# Nanobody designs against acylphosphatase

Target, acylphosphatase: MTDTGESVRARILVSGHVQGVGYRAFTCRMAASRGVTGHVENLDGGQVAVDAEGNRGVLEEFLSDLKKGPVGSRVTQVQVEWSRATGRSQAFTIKQ

Starting nanobody, numbered sequentially along the chain: DVQLVESGGGLVQPGGSLRLSCAASGFTLSDYSMGWFRQAPGKEREFIGSILVKLNFPFYAVSEKGRFTISRDNSKNTLYLQMNSLRPEDTAVYYCAARDSSSPSGSSDYWGQGTLVTVSS

Here is the predicted structure of the unmutated complex.
């Protein structure tokens, strides 16, 4: 039995001191440990964008990780847009 | 009473190796997220790598892949940074930092005083 019908998508925008502090590596590790798929990338201007898919409850825990961030980071805002999962991502990767 | 004290810095020739230590007091390592950073003169502080201590899982800046290793010794409450194949560009003050993994967002990080590493050509 698969639970792919329970998957949702979160498009997340993270603001603060979040580049150059290991945020993408942290995000990738948290996603892998929770079974979340998608990707993370740095944006021009200093924000980090995360596109994640998984169970809604799991994604809520993942968001809590992202709001805290790794040591050395300072997260000032997290914006989330929820939508239907695409089902296309099979892993979580760092985009350049 | 949380304190982090870095040591092990010094002068090393290019291609050499050095192991930095971060002795922690006032907390148990397993309750914290810990990391290594560095700052060269006139530059912003740069991320090297961190460890999620509860999971025993290190992760590193892409630029440092393969040269640096983070490890810990719980009996000494100490975090380590093993640095190999050192280059003049690695010259900087190296800092250990810790974040209480149970704290709410916006919590203060703890930082050590730094230890100077000089790689001279």
């Amino acid at each position: 039995m698969t639970d792919t019908g329970e998957s949702v998508r979160a498009r997340i925008l993270v603001s603060g001191h979040v580049q150059g502090v290991g945020y993408r590596a942290f995000t990738c590790r948290m996603a892998a440990s929770r079974g979340v798929t998608g990707h993370v990338e740095n944006l021009d201007g200093g924000q980090v964008a995360v596109d994640a898919e998984g169970n809604r409850g799991v994604l809520e825990e993942f968001l809590s990780d992202l709001k805290k961030g790794p040591v050395g980071s300072r997260v000032t805002q997290v914006q989330v847009e929820w939508s239907r999962a695409t089902g296309r991502s099979q892993a979580f990767t760092i985009k350049q | 009473d949380v304190q982090l004290v870095e040591s092990g810095g010094g002068l090393v020739q290019p291609g050499g190796s050095l192991r930095l230590s971060c002795a922690a007091s006032g907390f148990t390592l397993s309750d914290y997220s810990m990391g290594w950073f560095r700052q060269a003169p006139g530059k912003e502080r740069e991320f090297i790598g961190s460890i999620l201590v509860k999971l025993n899982f290190p992760f590193y800046a892409v630029s440092e892949k393969g040269r640096f290793t983070i490890s810990r010794d719980n009996s000494k409450n100490t975090l380590y940074l093993q640095m190999n194949s050192l280059r003049p560009e690695d010259t900087a003050v190296y800092y250990c930092a810790a974040r209480d993994s149970s704290s709410p967002s916006g919590s203060s990080d703890y930082w050590g005083q730094g230890t100077l590493v000089t790689v001279s050509s």

All structures and changes in binding described here were predicted, not measured.

1. S33W/A98V/R99W had a strongly negative predicted effect relative to the start, the first incumbent. Binder R99, in CDR3, had hydrogen-bonded to the backbone of target K68, G69, P70 and S73 and rested against V71, which the other two positions only grazed. The design had no reliable pose, plausibly because tryptophan cannot reproduce arginine's spread of hydrogen bonds.

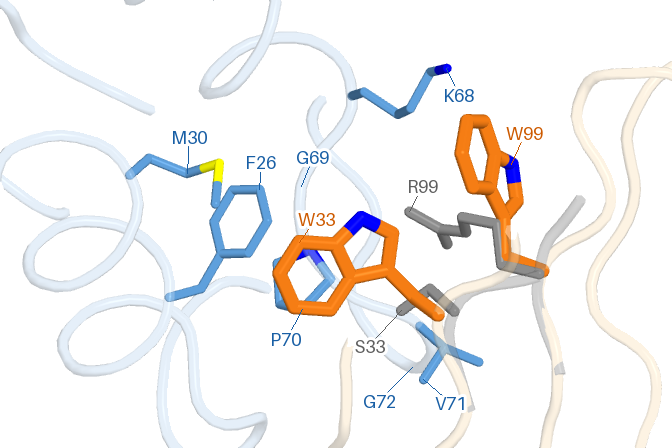
R99W and S33W are overlaid on the incumbent's pose near target K68 to G72, with old side chains gray, new ones orange and target residues blue. Only one of the repeated predictions is pictured each time, with dashes for its possible hydrogen bonds; the text goes by what most predictions agree on, which may be fewer bonds.

2. For A98D/R99K, the prediction was strongly negative, and the binder could not be placed with confidence. Lysine kept the charge at position 99 but lacked the branched group that lets arginine reach several backbone carbonyls. Aspartate may also have been costly near hydrophobic target V71.

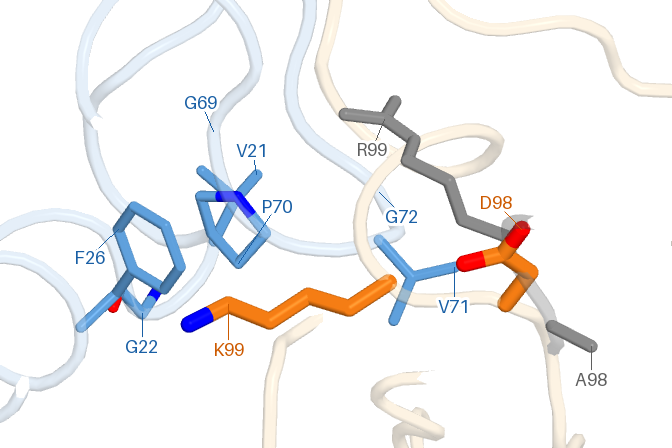
R99K and A98D are overlaid on the incumbent's pose beside target G69 to G72.

3. S33L/R99H/S105Q came out strongly negative, with no dependable pose. Binder S33 had only brushed target V71, and binder S105 target K67 and K68. The likeliest cause was therefore histidine, too short to replace arginine's bonds, though no edit was isolated.

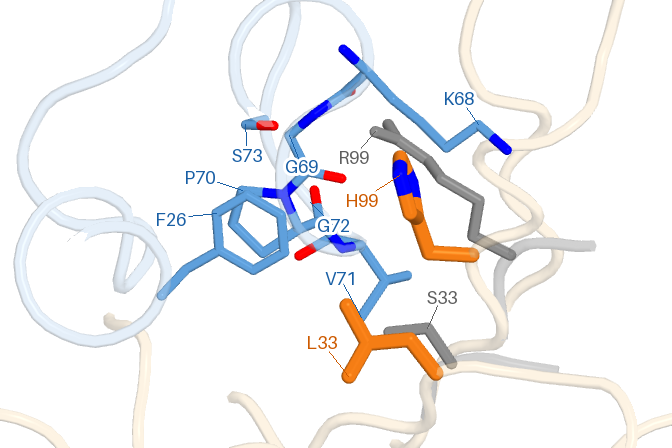
R99H and S33L are overlaid on the incumbent's pose near target F26 and K68 to S73.

4. The predicted effect of S33I/K54R/F57W was negative. In CDR2, F57 had lain against target R29, while K54 had no steady partner. A larger ring there, or a branched residue near target V71, may have fitted poorly, but the pose was too uncertain to tell.

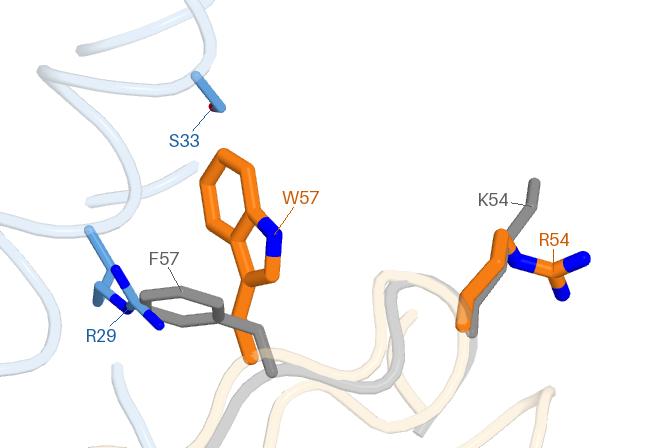
F57W and K54R are shown with target R29 and S33.

5. A98Q/D109R gave a strongly negative prediction. Binder D109 had touched target V71 and hydrogen-bonded to the G72 backbone. No trustworthy pose emerged, and a longer side chain of opposite charge probably disturbed that arrangement, although glutamine could have contributed.

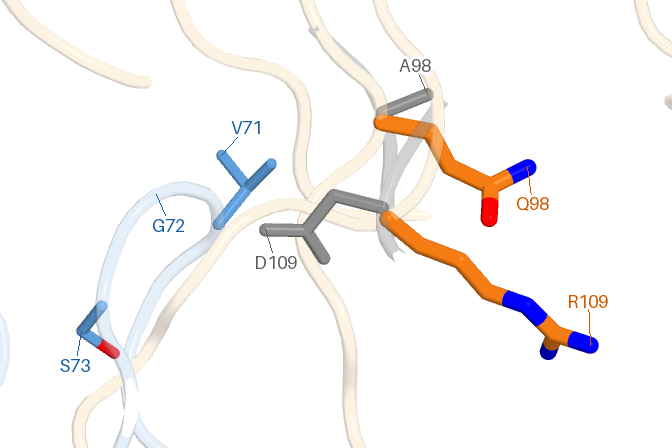
D109R and A98Q are overlaid on the incumbent's pose beside target V71, G72 and S73.

6. With L52Y/A97Y/R99M, the predicted effect was strongly negative and the pose unresolved. Methionine could not donate arginine's side-chain hydrogen bonds. The tyrosines also added bulk where binder L52 had met target F26 and M30 and where binder A97 had grazed target V71.

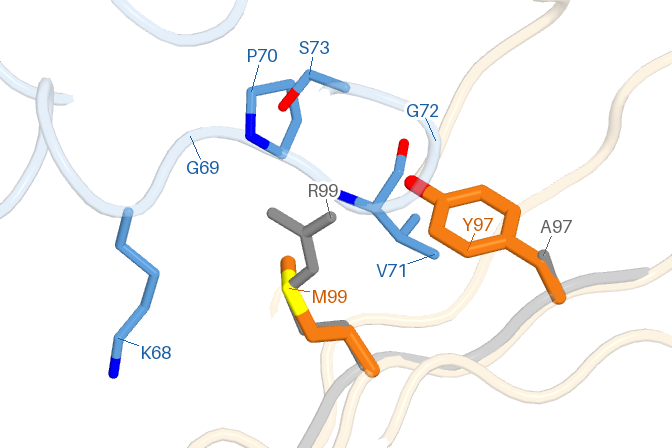
R99M and A97Y are overlaid on the incumbent's pose along target K68 to S73.

7. F57Q/A97G/S105W was strongly negative in prediction, losing a reliable pose even with binder R99 intact. It removed the ring against target R29, put flexible glycine at the base of CDR3 and added bulk near target K67 and K68. Any of these could have been responsible.

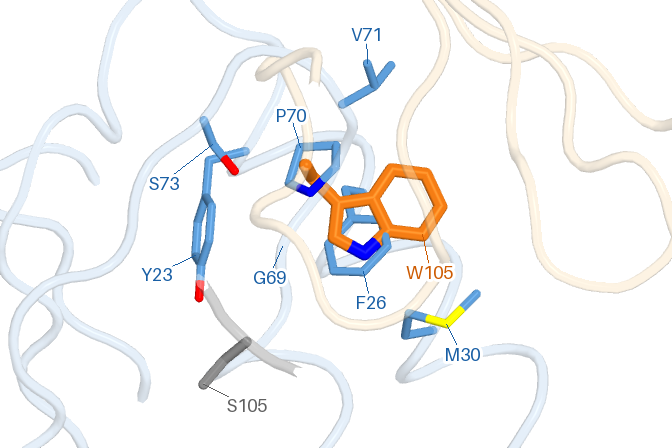
S105W is overlaid on the incumbent's pose with target F26, P70 and V71.

8. S33Y/S101K had a strongly negative predicted effect. The backbone of binder S101 had hydrogen-bonded to target K68, so the new lysine may have brought like charges together. Tyrosine may have crowded target V71, but there was no dependable pose to confirm either idea.

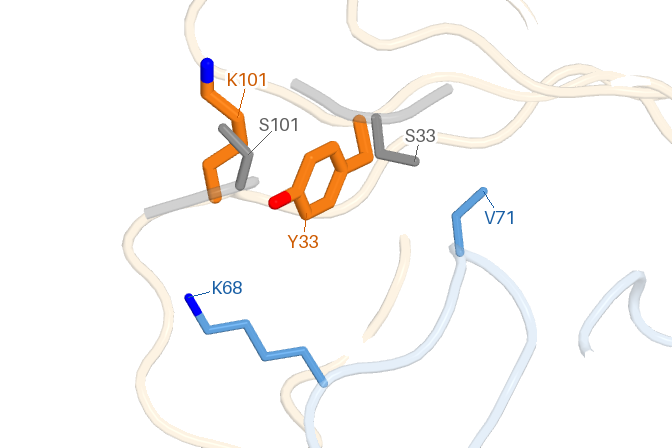
S33Y and S101K are shown with target K68 and V71.

9. The predicted effect of S50A/P58T was positive, and this design became the incumbent. In CDR2, A50 grazed target V71 as serine had, while T58 lightly touched target R29 where proline had no steady contact. These small changes did not explain the gain, though replacing proline may have let the backbone settle differently.

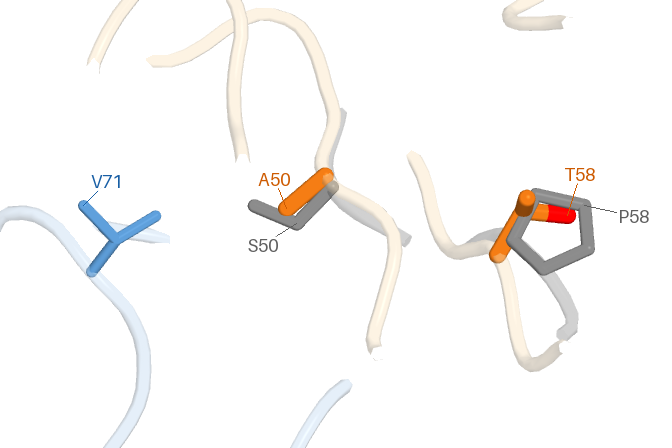
S50A and P58T are shown with target V71.

10. Against the new incumbent, R99I/S105Y was predicted to be strongly negative. Binder R99 had by now added another hydrogen bond to target S73, and binder S105 lay against target K68 and bonded to the V75 backbone. The pose became uncertain, plausibly because isoleucine had no side-chain donor and tyrosine was too large for serine's place.

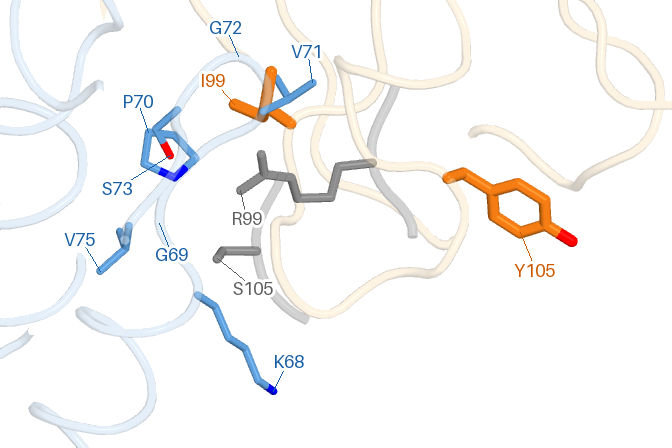
R99I and S105Y are overlaid on the incumbent's pose near target K68 to S73 and V75.

11. G35N/F59Y produced a strongly negative prediction and no reliable pose. Binder F59 had covered target G22, A25 and F26, a largely nonpolar patch that may not suit a hydroxyl. Asparagine also added a side chain where binder G35 had just reached target V71.

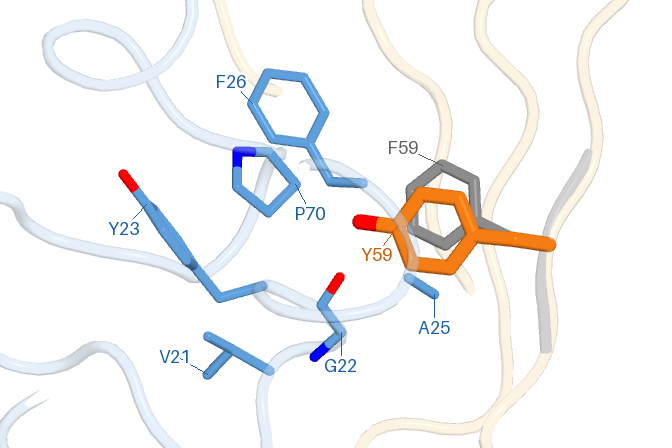
F59Y is overlaid on the incumbent's pose beside target G22, A25 and F26.

12. For G35K/F57S, the predicted effect was strongly negative, with the binder's placement unclear. Serine was probably too small to replace the ring against target R29 and S33, while lysine brought length and charge near target V71.

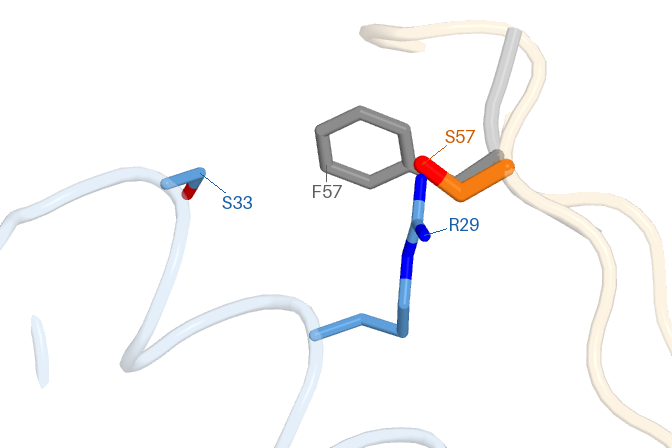
F57S is overlaid on the incumbent's pose beside target R29 and S33.

13. F59G/S105N came out strongly negative, without a dependable pose. Glycine removed the whole side chain that had covered target G22, A25 and F26, which seemed the larger loss. Asparagine may also have upset the bond from binder S105 to the target V75 backbone.

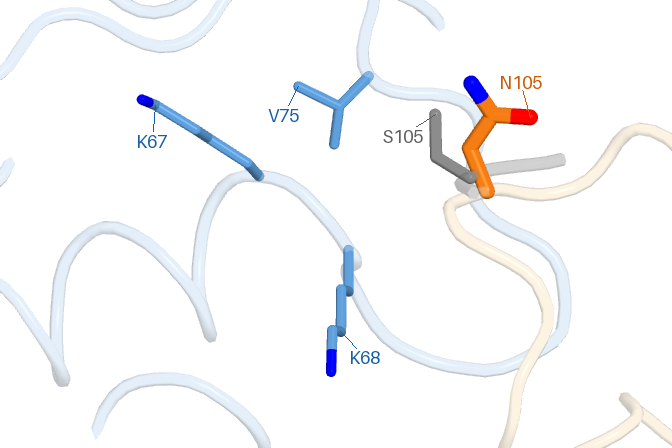
S105N is shown with target K67, K68 and V75.

14. L52F/D109E had a strongly negative predicted effect. Binder L52 had rested on target F26, and binder D109 had bonded to the target G72 backbone. Both edits kept the chemical class but added size, so the loss of a reliable pose suggested a tight fit at one or both sites.

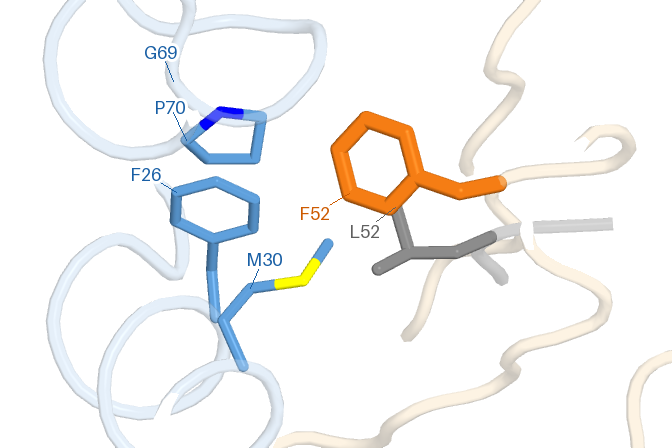
L52F is shown with target F26, M30, G69 and P70.

15. A98F/S101A gave a positive prediction and was carried forward as the incumbent. Binder F98 only grazed target V71, as alanine had. A101 made a backbone hydrogen bond to target K68, which serine had scarcely touched in the previous incumbent. In CDR1, the unedited Y32 gained packing against target K68 and G69 and a bond to the G69 backbone. The benefit may thus have come from a shift of the loops, with neither edit separately creditable.

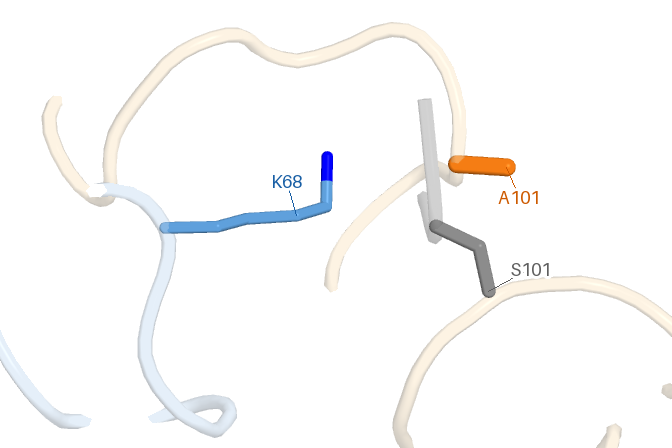
S101A is shown with target K68.

16. With A97L/R99W, the predicted effect was strongly negative and no trustworthy pose remained. Binder A97 had made little contact, whereas R99 had still held the target loop from K68 to S73. Losing those hydrogen bonds was again the simplest explanation.

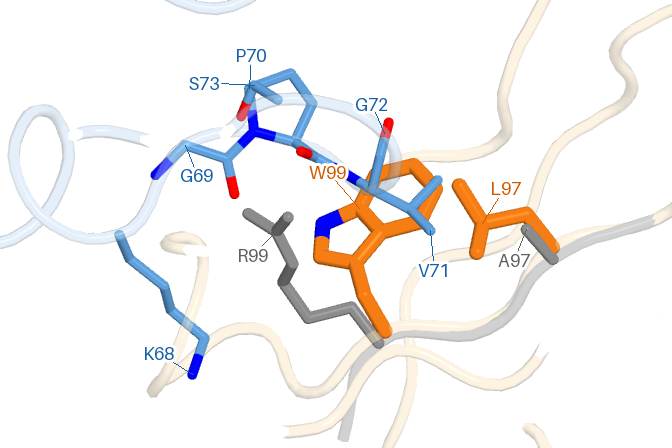
R99W and A97L are overlaid on the incumbent's pose along target K68 to S73.

17. Y32S/F57Y/F59V was strongly negative in prediction. Binder S32 lost tyrosine's contacts with target K68 and G69, and binder V59 kept target A25 but no longer reached G22. Binder Y57 still lay against target R29, so the two smaller side chains were the likelier causes.

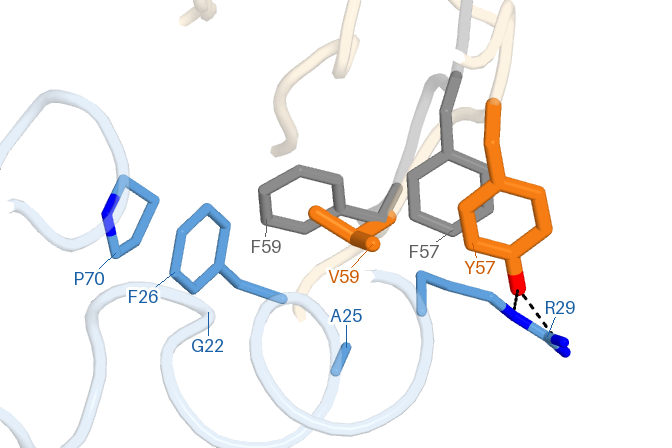
F59V and F57Y are shown with target G22, A25, F26 and R29.

18. The prediction for Y32K/F59Y/S102G was strongly negative. Binder K32 lost the hold on target K68 and G69, and G102 gave up a faint touch on K68. Binder Y59 still covered target G22 and A25, and framework F37 gained contact with target V71. The lost contacts, a poorly accommodated hydroxyl or a looser CDR3 could each have mattered.

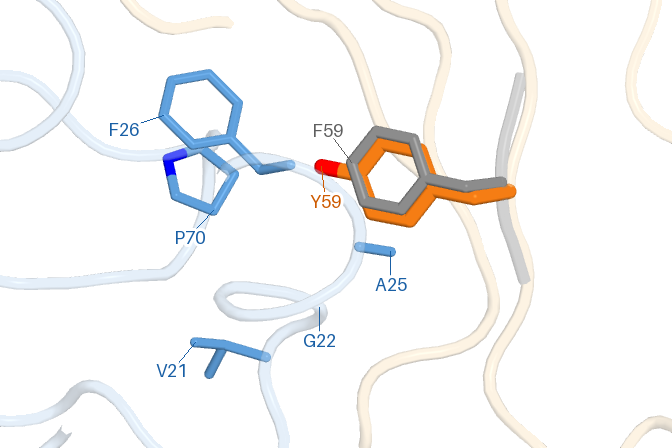
F59Y is shown with target G22, A25, F26 and P70.

19. L29I/S33M/F98A had a positive predicted effect and became the incumbent. Binder S33 had touched target V71 and bonded to its backbone; M33 traded that bond for packing across target F26, P70 and V71. Binder position 29 had no steady contact before or after, and position 98, back to alanine, still only grazed V71. Framework F37 and V62 gained contacts with target V71 and I94 respectively, while binder Y32 lost its contacts with K68 and G69, suggesting that they were dispensable here. Flexible, nonpolar methionine was the most plausible source of the gain, though it was not tested alone.

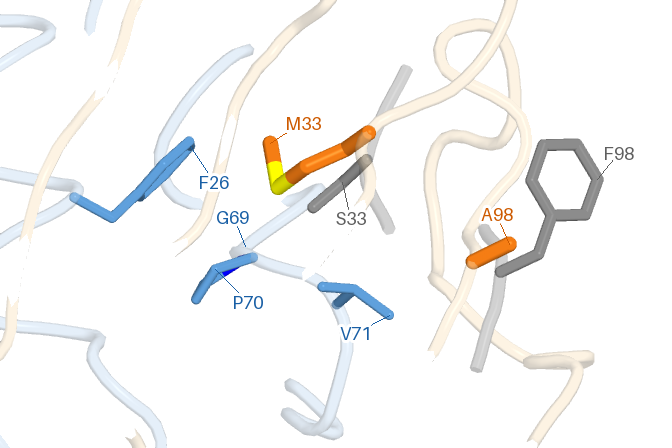
S33M and F98A are shown with target F26, G69, P70 and V71.

Design 19 was the best overall, carrying L29I/S33M/S50A/P58T/S101A, and its predicted effect relative to the start was strongly positive.

Its sequence: DVQLVESGGGLVQPGGSLRLSCAASGFTISDYMMGWFRQAPGKEREFIGAILVKLNFTFYAVSEKGRFTISRDNSKNTLYLQMNSLRPEDTAVYYCAARDASSPSGSSDYWGQGTLVTVSS

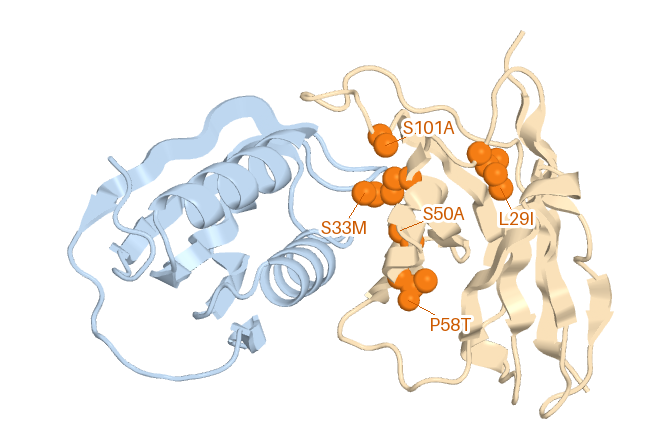
The whole final complex is shown with the target pale blue, the binder pale orange and side chains that differ from the start as orange spheres.

The predictions favored a binder that hydrogen-bonded to the backbone of the target's K68 to S73 loop and surrounded its V71. Binder R99 and D109 supplied the bonds, while M33 and F37 added nonpolar packing. On the neighboring target helix, they favored phenylalanine at binder positions 57 and 59, the first against R29, M30 and S33 and the second against A25, F26 and R29, also reaching loop residue P70. Between them, the backbone of binder T58 bonded to target R29. Hydrophobic framework residues completed the interface, F47 on target V21 and G22 and V62 on target I94.

In the binder, the predictions disfavored replacing R99, even with lysine, lengthening D109, changing F57 or F59, and enlarging G35 or L52. Methionine was the only replacement at binder position 33 to appear in an improved design. Every design combined edits, so these preferences remain inferences about individual positions.